Recognition of a bacterial DUF4177 protein by a nanobody

A surface that mixes hydrocarbon, hydroxyl groups and charges poses a problem of compensation: a partner that covers it displaces water and must replace the hydrogen bonds that water supplied. Here the surface belongs to a bacterial DUF4177 domain-containing protein, and the binder is a nanobody. All structures and binding effects described are inferred by computation, and none is measured.

Target sequence: MKQYKYKIVDTRDVETAGLFKGRKREDVESYLNTLGSAGWELVNVDFRELEGGLEFAGVMKKEI

Starting nanobody sequence: EVQLVESGGGVVQPGGSLRLSCAASGFTFSAYVMYWYRQAAGIERELIASITSLNRANYVDSVKGRFTISRDNSENTMYLQMNSLRAEDTGLYYCAATDLDNWPPGSENDFDYWGQGTLVTVSS

The two are predicted to dock like this:
């Protein structure tokens, strides 16, 4: 039986990760790719374009 | 047991250079995001640079262009090349680590491991 853990991710996490100006697509992609290298899979995401950048919120999962 | 051991600190003149090392043991180094923090007397520790498991480096504005973070996964060692040093760079330099399940850390308390620090003094 497969088991999963979940992580809620958003634009603030990109900024906290030290990727400054977490509203650029490159910063968001770098953040997600880094988590992906550790086995995190994006389940769902909502993107919103606001003044000065891209905002998002989403859920990732990792098999355990 | 896990250890992070900083080295390479010392006394240097303004405009000079130093290379710091952070030697890691007891965990899978290549699976961790690594950080340099510094602490001047009477001030909270501050993040100065980070490097992800995919080699993406990030810096605070005050060190951009002067400091270079790097890692050598075969030697389990992270480095900080510090050029054009200034008096305000004086402080105790710490390395820190977090795995990607706990990334990003929300505060200093969320790091998995901390080193003991190496002292950098920039003075005439």
């Amino acid at each position: 039986m497969k088991q999963y853990k979940y992580k809620i991710v958003d634009t603030r996490d990109v900024e906290t990760a030290g990727l400054f100006k977490g509203r650029k697509r490159e910063d968001v992609e770098s953040y997600l790719n880094t988590l992906g290298s550790a086995g995190w899979e994006l389940v769902n995401v909502d993107f919103r374009e606001l003044e000065g950048g891209l905002e998002f919120a989403g859920v990732m999962k990792k098999e355990i | 047991e896990v250890q992070l051991v900083e080295s390479g600190g010392g006394v240097v003149q303004p405009g000079g250079s130093l290379r710091l090392s952070c030697a890691a043991s007891g965990f899978t180094f290549s699976a961790y995001v690594m950080y340099w923090y510094r602490q001047a007397a009477g001030i909270e520790r501050e993040l100065i640079a980070s490097i992800t498991s995919l080699n993406r480096a990030n810096y605070v504005d005050s060190v951009k262009g002067r400091f270079t973070i790097s890692r050598d996964n075969s030697e389990n060692t992270m480095y900080l090349q510090m050029n054009s040093l200034r008096a305000e760079d004086t402080g105790l330099y710490y390395c820190a680590a977090t795995d990607l399940d706990n990334w990003p850390p929300g505060s200093e308390n969320d790091f998995d491991y901390w080193g003991q620090g190496t002292l950098v003094t920039v003075s005439s």

Residues are numbered sequentially along each chain, without an antibody numbering scheme. Each trial changes the binder and is compared with the parent sequence, meaning the best design up to that point.

In the first trial, binding after Pro105Leu is predicted to be weaker. The proline, in the binder's CDR3 loop, only grazes target Thr16, and leucine finds no lasting partner. So small a contact hardly explains the loss, and proline may instead help by restricting the loop's backbone.

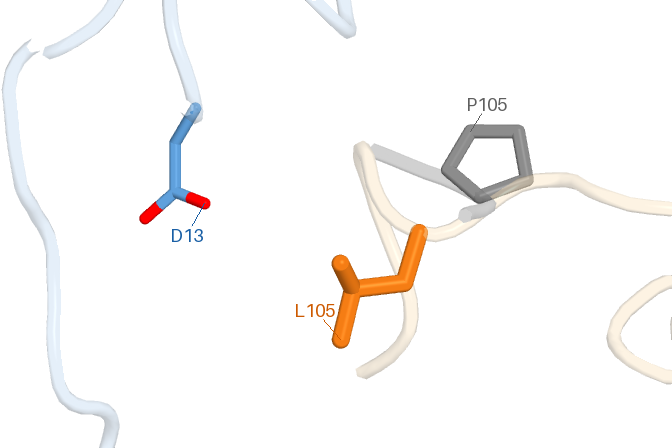
Pro105Leu is shown near target Asp13, with the old side chain gray, the new one orange and the target blue. Only one of the repeated predictions is pictured each time, with dashes for its possible hydrogen bonds; only those that persist from model to model count as bonds in the text.

Leu54Ser/Arg56Gln/Asn58Met in CDR2 produces looser modelled binding than the parent sequence. Serine gives up the leucine's packing against target Asn33, Thr34 and Ser37. Glutamine keeps a hydrogen bond to target Ser30 but loses the arginine's salt bridges to Glu26 and Asp27, while methionine rests on target Gly18 as asparagine does. Either loss could matter, and the trial cannot separate the three changes.

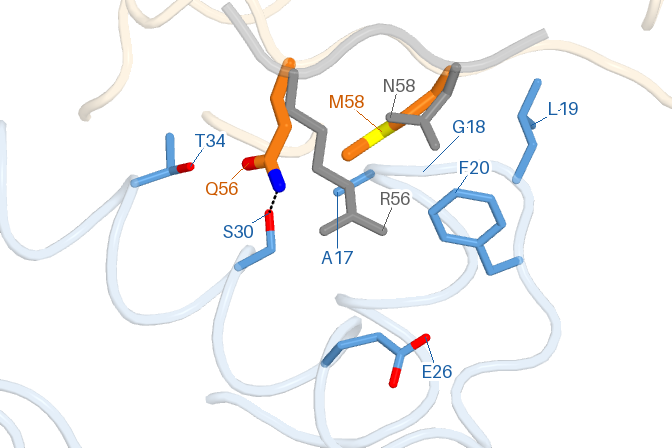
Arg56Gln and Asn58Met are shown with target residues including Gly18, Glu26 and Ser30.

Once Pro104Ser is in the sequence, expected affinity is far lower. This CDR3 proline fits against target Asp13, Thr16, Ala17 and Tyr31, whereas the serine variant cannot be placed reliably. The ring probably supplies both a nonpolar surface and a rigidity that serine lacks.

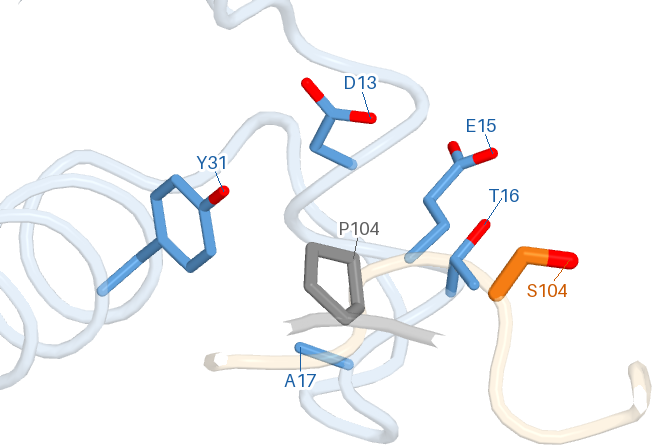
Pro104Ser is laid onto the parent's pose, near target Asp13, Thr16, Ala17 and Tyr31.

Calculations indicate that Leu54Thr/Tyr59Leu/Trp103Ile strongly disfavors complex formation. No dependable arrangement emerges. In the parent, binder Trp103 lies against target Ala17, Tyr31, Thr34 and Leu35, and its backbone bonds to Lys7. Isoleucine may be too small to cover this largely nonpolar patch, but the variant also replaces the packing residue Leu54, along with Tyr59, which has no persistent target contact.

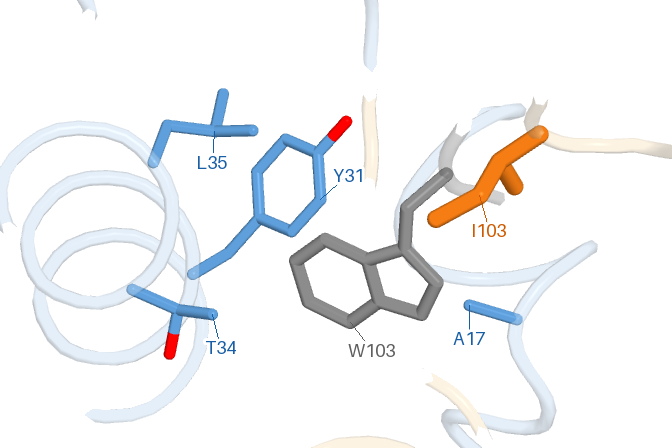
Trp103Ile is shown with target Ala17, Tyr31, Thr34 and Leu35.

Variant Ser53Phe behaves in the model as a severely compromised binder. The CDR2 serine sits just within reach of target Thr34 and Ser37, and with phenylalanine the binding geometry becomes uncertain. There may be no room for a benzyl group so near the target helix.

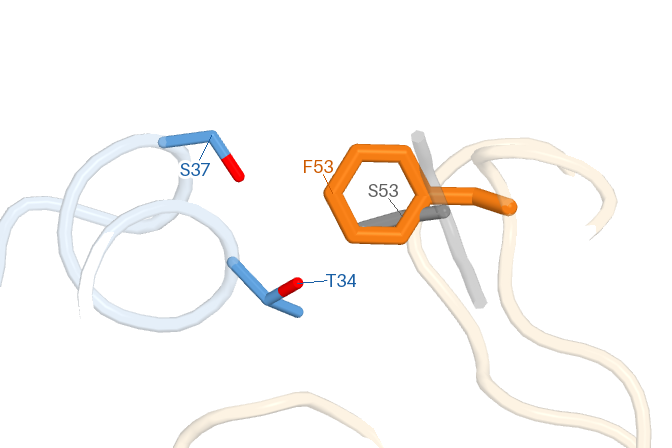
Ser53Phe is shown with target Thr34 and Ser37.

Leu54Tyr probably impairs binding, according to the prediction. Leucine lies along target Asn33, Thr34 and Ser37, while the tyrosine variant has no well-defined placement. Even polar residues offer carbon atoms for packing, and these may suit a compact aliphatic group better than a long, rigid phenol.

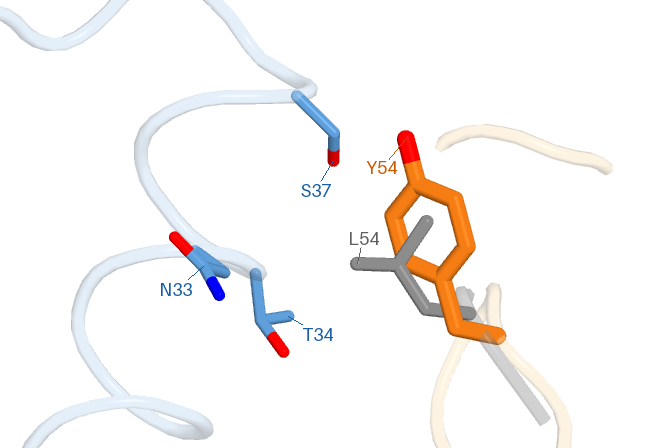
Leu54Tyr is shown with target Asn33, Thr34 and Ser37.

Binding after Leu100Val is predicted to be stronger. Leucine at this CDR3 position touches target Thr34 and Ala38, and valine keeps both while adding Leu35. The shorter side chain, branched close to the backbone, apparently fits the helix more snugly. Val100 enters the parent sequence.

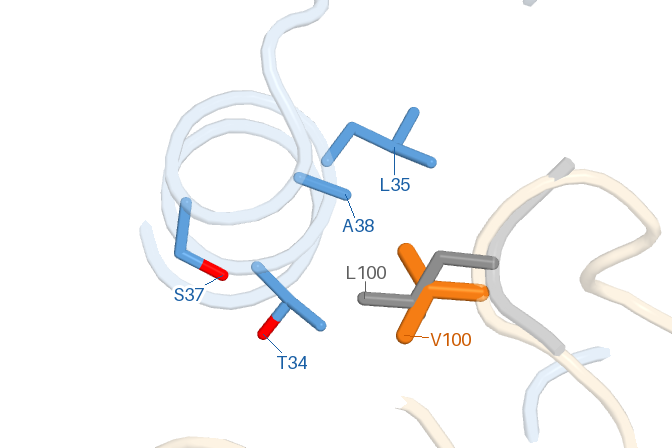
Leu100Val is shown with target Thr34, Leu35, Ser37 and Ala38.

Gly106Tyr produces tighter computed binding than the parent sequence. Glycine makes no sustained contact from this part of CDR3. Tyrosine lies against target Arg12 and Thr16 and forms hydrogen bonds with the backbone of Arg12 and Asp13, as well as the Asp13 side chain. Its combination of ring and hydroxyl plausibly suits a patch that offers both packing surface and polar partners. The change is carried forward.

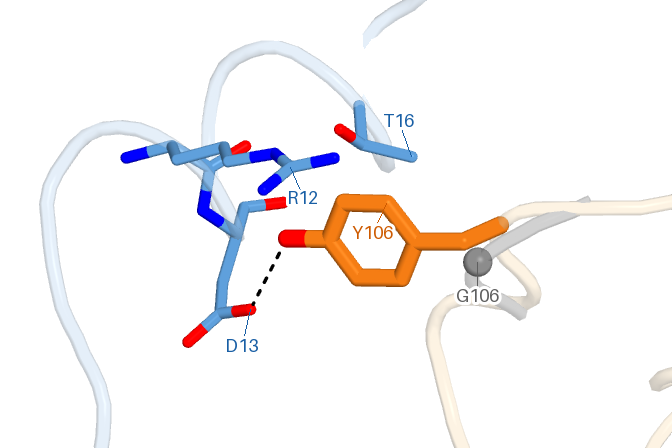
Gly106Tyr is shown with target Arg12, Asp13 and Thr16.

With Ser50Gln in the sequence, expected affinity is about unchanged. The CDR2 serine brushes target Ala17 and Leu19, and the longer glutamine reaches the Ala17 backbone with a hydrogen bond. Meanwhile binder Trp103 loses contact with target Leu35, so gain and loss may cancel. Serine stays.

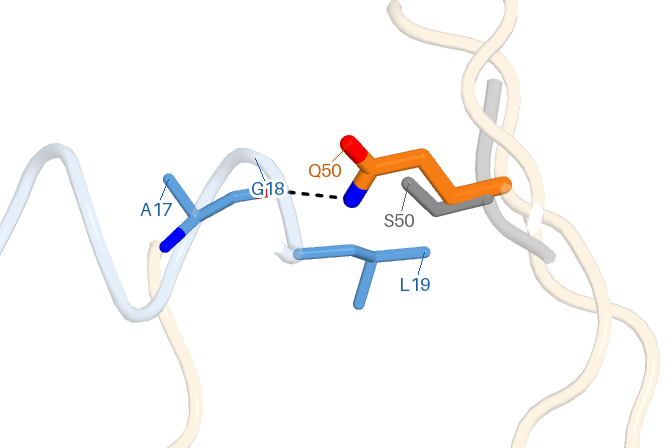
Ser50Gln is shown with target Ala17, Gly18 and Leu19.

Calculations indicate that Thr52Gln strongly disfavors the complex. Threonine in CDR2 scarcely meets target Thr34, whereas glutamine hydrogen-bonds to both Ser30 and Thr34, but the nanobody shifts. Binder Tyr35 and Ser50 gain contacts with target Glu15, while binder Asn58 loses its packing on Gly18 and Leu19, and binder Trp103 leaves Ala17. In this setting, the new polar contacts seem a poor exchange for the packing lost.

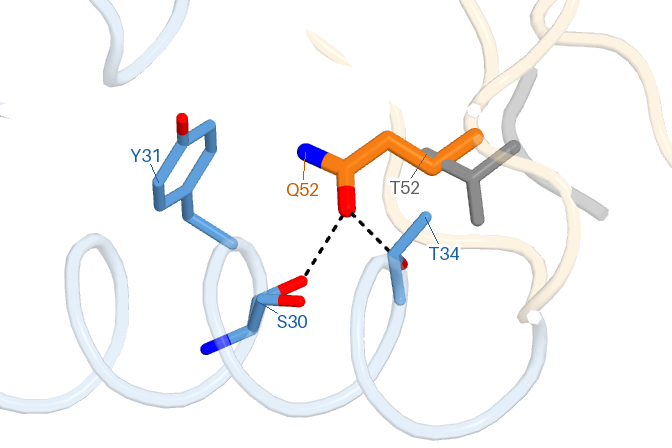
Thr52Gln is shown with target Ser30, Tyr31 and Thr34.

Variant Asp101Asn is modelled as a much poorer binder. The CDR3 aspartate forms salt bridges with target Lys5 and Lys62, packs against and hydrogen-bonds to Trp40, and bonds through its backbone to Lys7. Asparagine makes hydrogen bonds to Lys7, Trp40 and Lys62 but neither salt bridge. Because the two side chains are nearly the same shape, the comparison points to the negative charge.

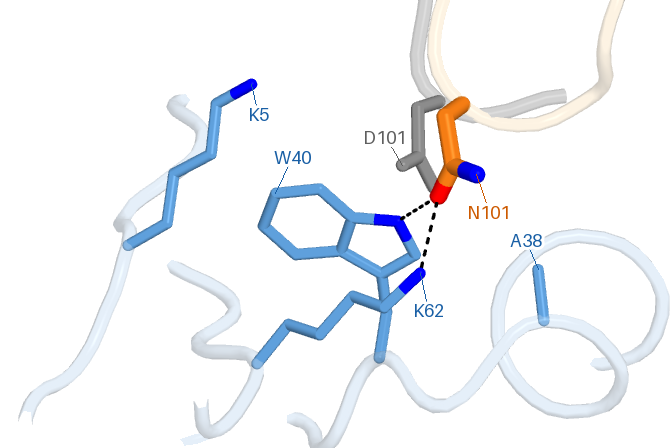
Asp101Asn is shown with target Lys5, Ala38, Trp40 and Lys62.

Asp101Ser is predicted to impair binding greatly. The aspartate's network shrinks to a hydrogen bond with target Lys62. Elsewhere, the backbones of binder Tyr59 and Trp103 gain bonds to target Lys21 and Lys7, respectively, and Trp103 loses its contact with Leu35. Neutral hydrogen bonds again appear unable to replace the charge pairing.

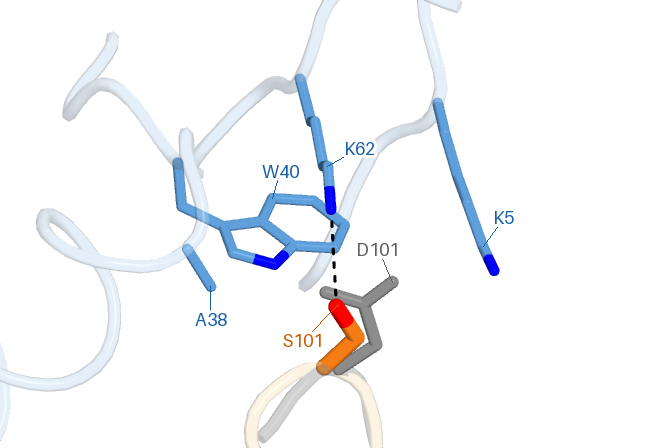
Asp101Ser is shown with target Lys5, Ala38, Trp40 and Lys62.

Binding after Leu54Asn/Asp101Ile/Trp103Tyr is computed to be far weaker. The variant has no trustworthy placement from which to read new contacts. It makes two packing positions more polar and removes the carboxylate that serves the target lysines. The preceding trials make the lost charge a likely contributor, although its share is unknown.

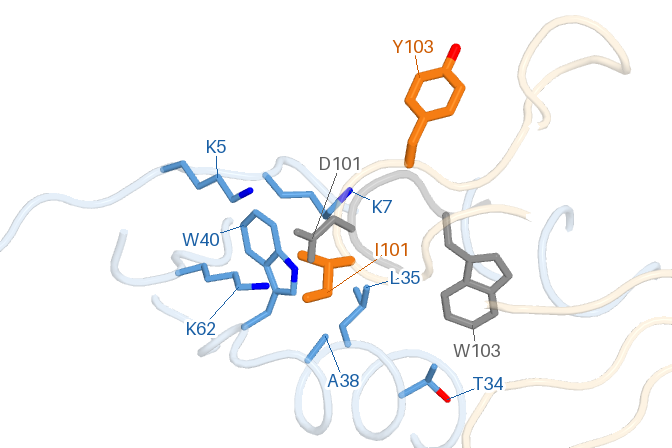
Trp103Tyr and Asp101Ile are laid onto the parent's pose, near target Lys5, Lys7, Leu35, Trp40 and Lys62.

Asp101Tyr produces much looser predicted binding than the parent sequence. The complex is no longer well defined. Like the other replacements at this position, tyrosine offers no negative charge to target Lys5 and Lys62, and its bulk may add to the difficulty.

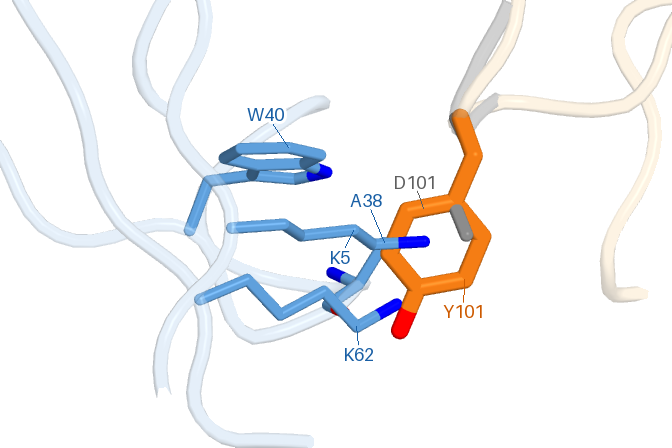
Asp101Tyr is laid onto the parent's pose, near target Lys5, Ala38, Trp40 and Lys62.

Once Thr52Gln/Arg56Ile/Trp103Phe is in the sequence, expected affinity is higher. Gln52 hydrogen-bonds to target Thr34. In the current parent, Arg56 no longer makes its initial salt bridges and only skims target Ser30, against which isoleucine now packs. Phe103 keeps the tryptophan's contacts with target Ala17, Tyr31 and Thr34, gives up Leu35, and bonds through its backbone to Tyr31.

All three changes are carried forward, and none can take the credit individually. Since Thr52Gln alone is strongly disfavored, its companions may allow glutamine to fit without displacing the nanobody. The value of a side chain can thus depend on the others around it.

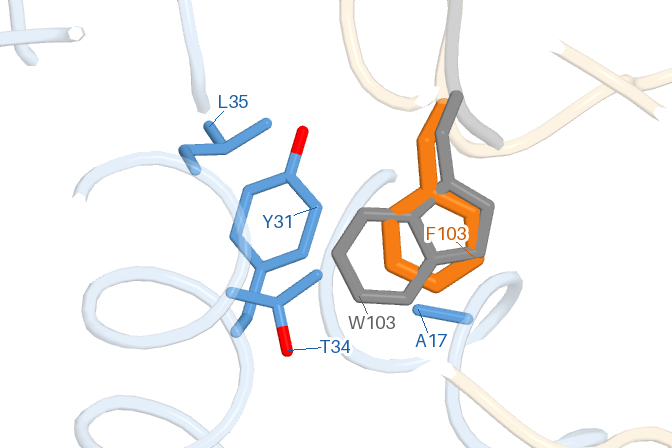
Trp103Phe is shown with target Ala17, Tyr31, Thr34 and Leu35.

Calculations indicate that Ile56Thr is roughly neutral toward complex formation. Packing against target Ser30 gives way to a hydrogen bond with the same residue. Both side chains are beta-branched, and the serine seems to accept either kind of contact. The parent keeps isoleucine.

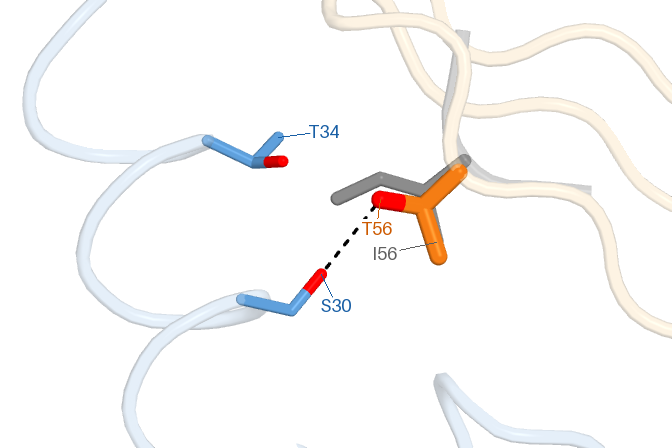
Ile56Thr is shown with target Ser30 and Thr34.

Variant Leu54Ile behaves in the model much like the parent sequence. Isoleucine holds on to target Asn33 and Thr34 but loses Ser37, which suggests that aliphatic cover of the first two matters more than the exact branching. Leucine is retained.

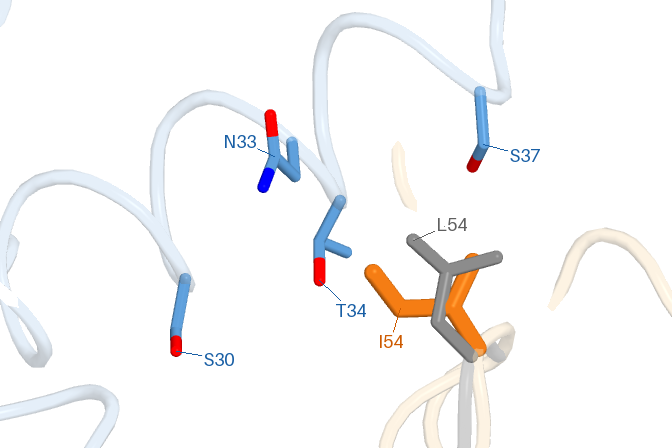
Leu54Ile is shown with target Ser30, Asn33, Thr34 and Ser37.

Pro105Leu, now made in the current parent, is expected to impair binding. Both residues make only glancing contact with target Thr16. Elsewhere, binder Asp61 gains a salt bridge to target Lys21, and binder Asn58 loses its hydrogen bond to the Gly18 backbone. A loss in two different backgrounds supports the inference that this proline shapes CDR3.

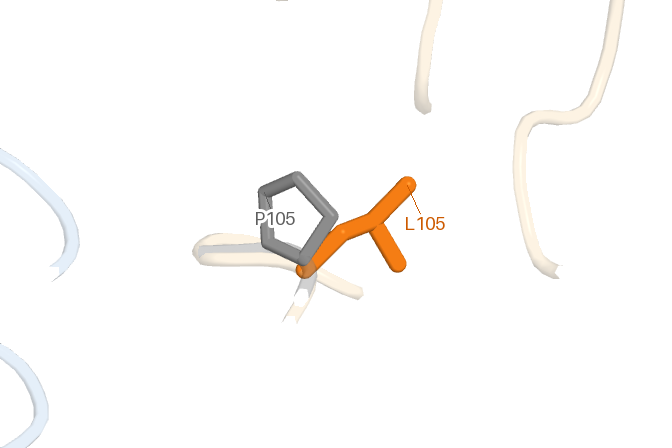
Pro105Leu is shown with no target residue close enough to be drawn.

The best design overall carries Thr52Gln/Arg56Ile/Leu100Val/Trp103Phe/Gly106Tyr. It is predicted to bind far better than the starting nanobody, and its interface is modelled with confidence.

Final sequence: EVQLVESGGGVVQPGGSLRLSCAASGFTFSAYVMYWYRQAAGIERELIASIQSLNIANYVDSVKGRFTISRDNSENTMYLQMNSLRAEDTGLYYCAATDVDNFPPYSENDFDYWGQGTLVTVSS

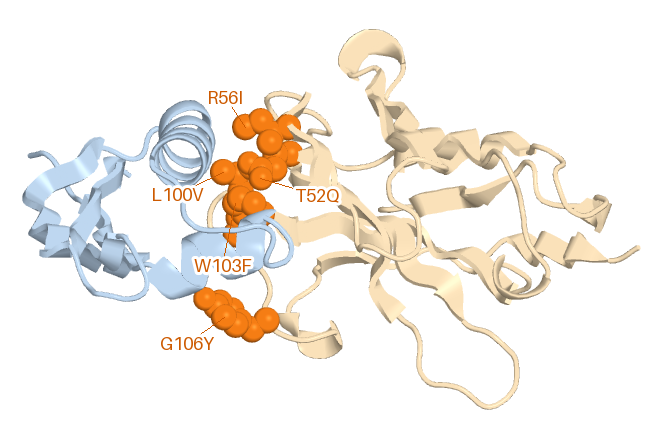
The whole final complex is shown with the target pale blue, the binder pale orange and the side chains that differ from the start as orange spheres.

The predictions favor an interface carried chiefly by CDR3. Binder position 101 calls for aspartate, whose charge pairs with target Lys5 and Lys62 beside Trp40. Valine is preferred to leucine at 100, against target Thr34, Leu35 and Ala38. An aromatic ring at 103, phenylalanine in the best design, covers target Ala17, Tyr31 and Thr34. Proline is favored at 104, where it packs directly, and at 105, where it probably holds the loop's shape. Tyrosine at 106 extends the interface to target Arg12 and Asp13.

In CDR2, the predictions favor leucine or isoleucine at 54 and accept isoleucine or threonine at 56. Binder Asn58 meets target Gly18 and Leu19, with the framework's Leu47 also resting on Leu19. Glutamine at 52 is supported only in company with the changes at 56 and 103. The changes to avoid are those that remove the charge at 101, replace either proline, put an aromatic ring at 53 or 54, or gain hydrogen bonds at the expense of established packing.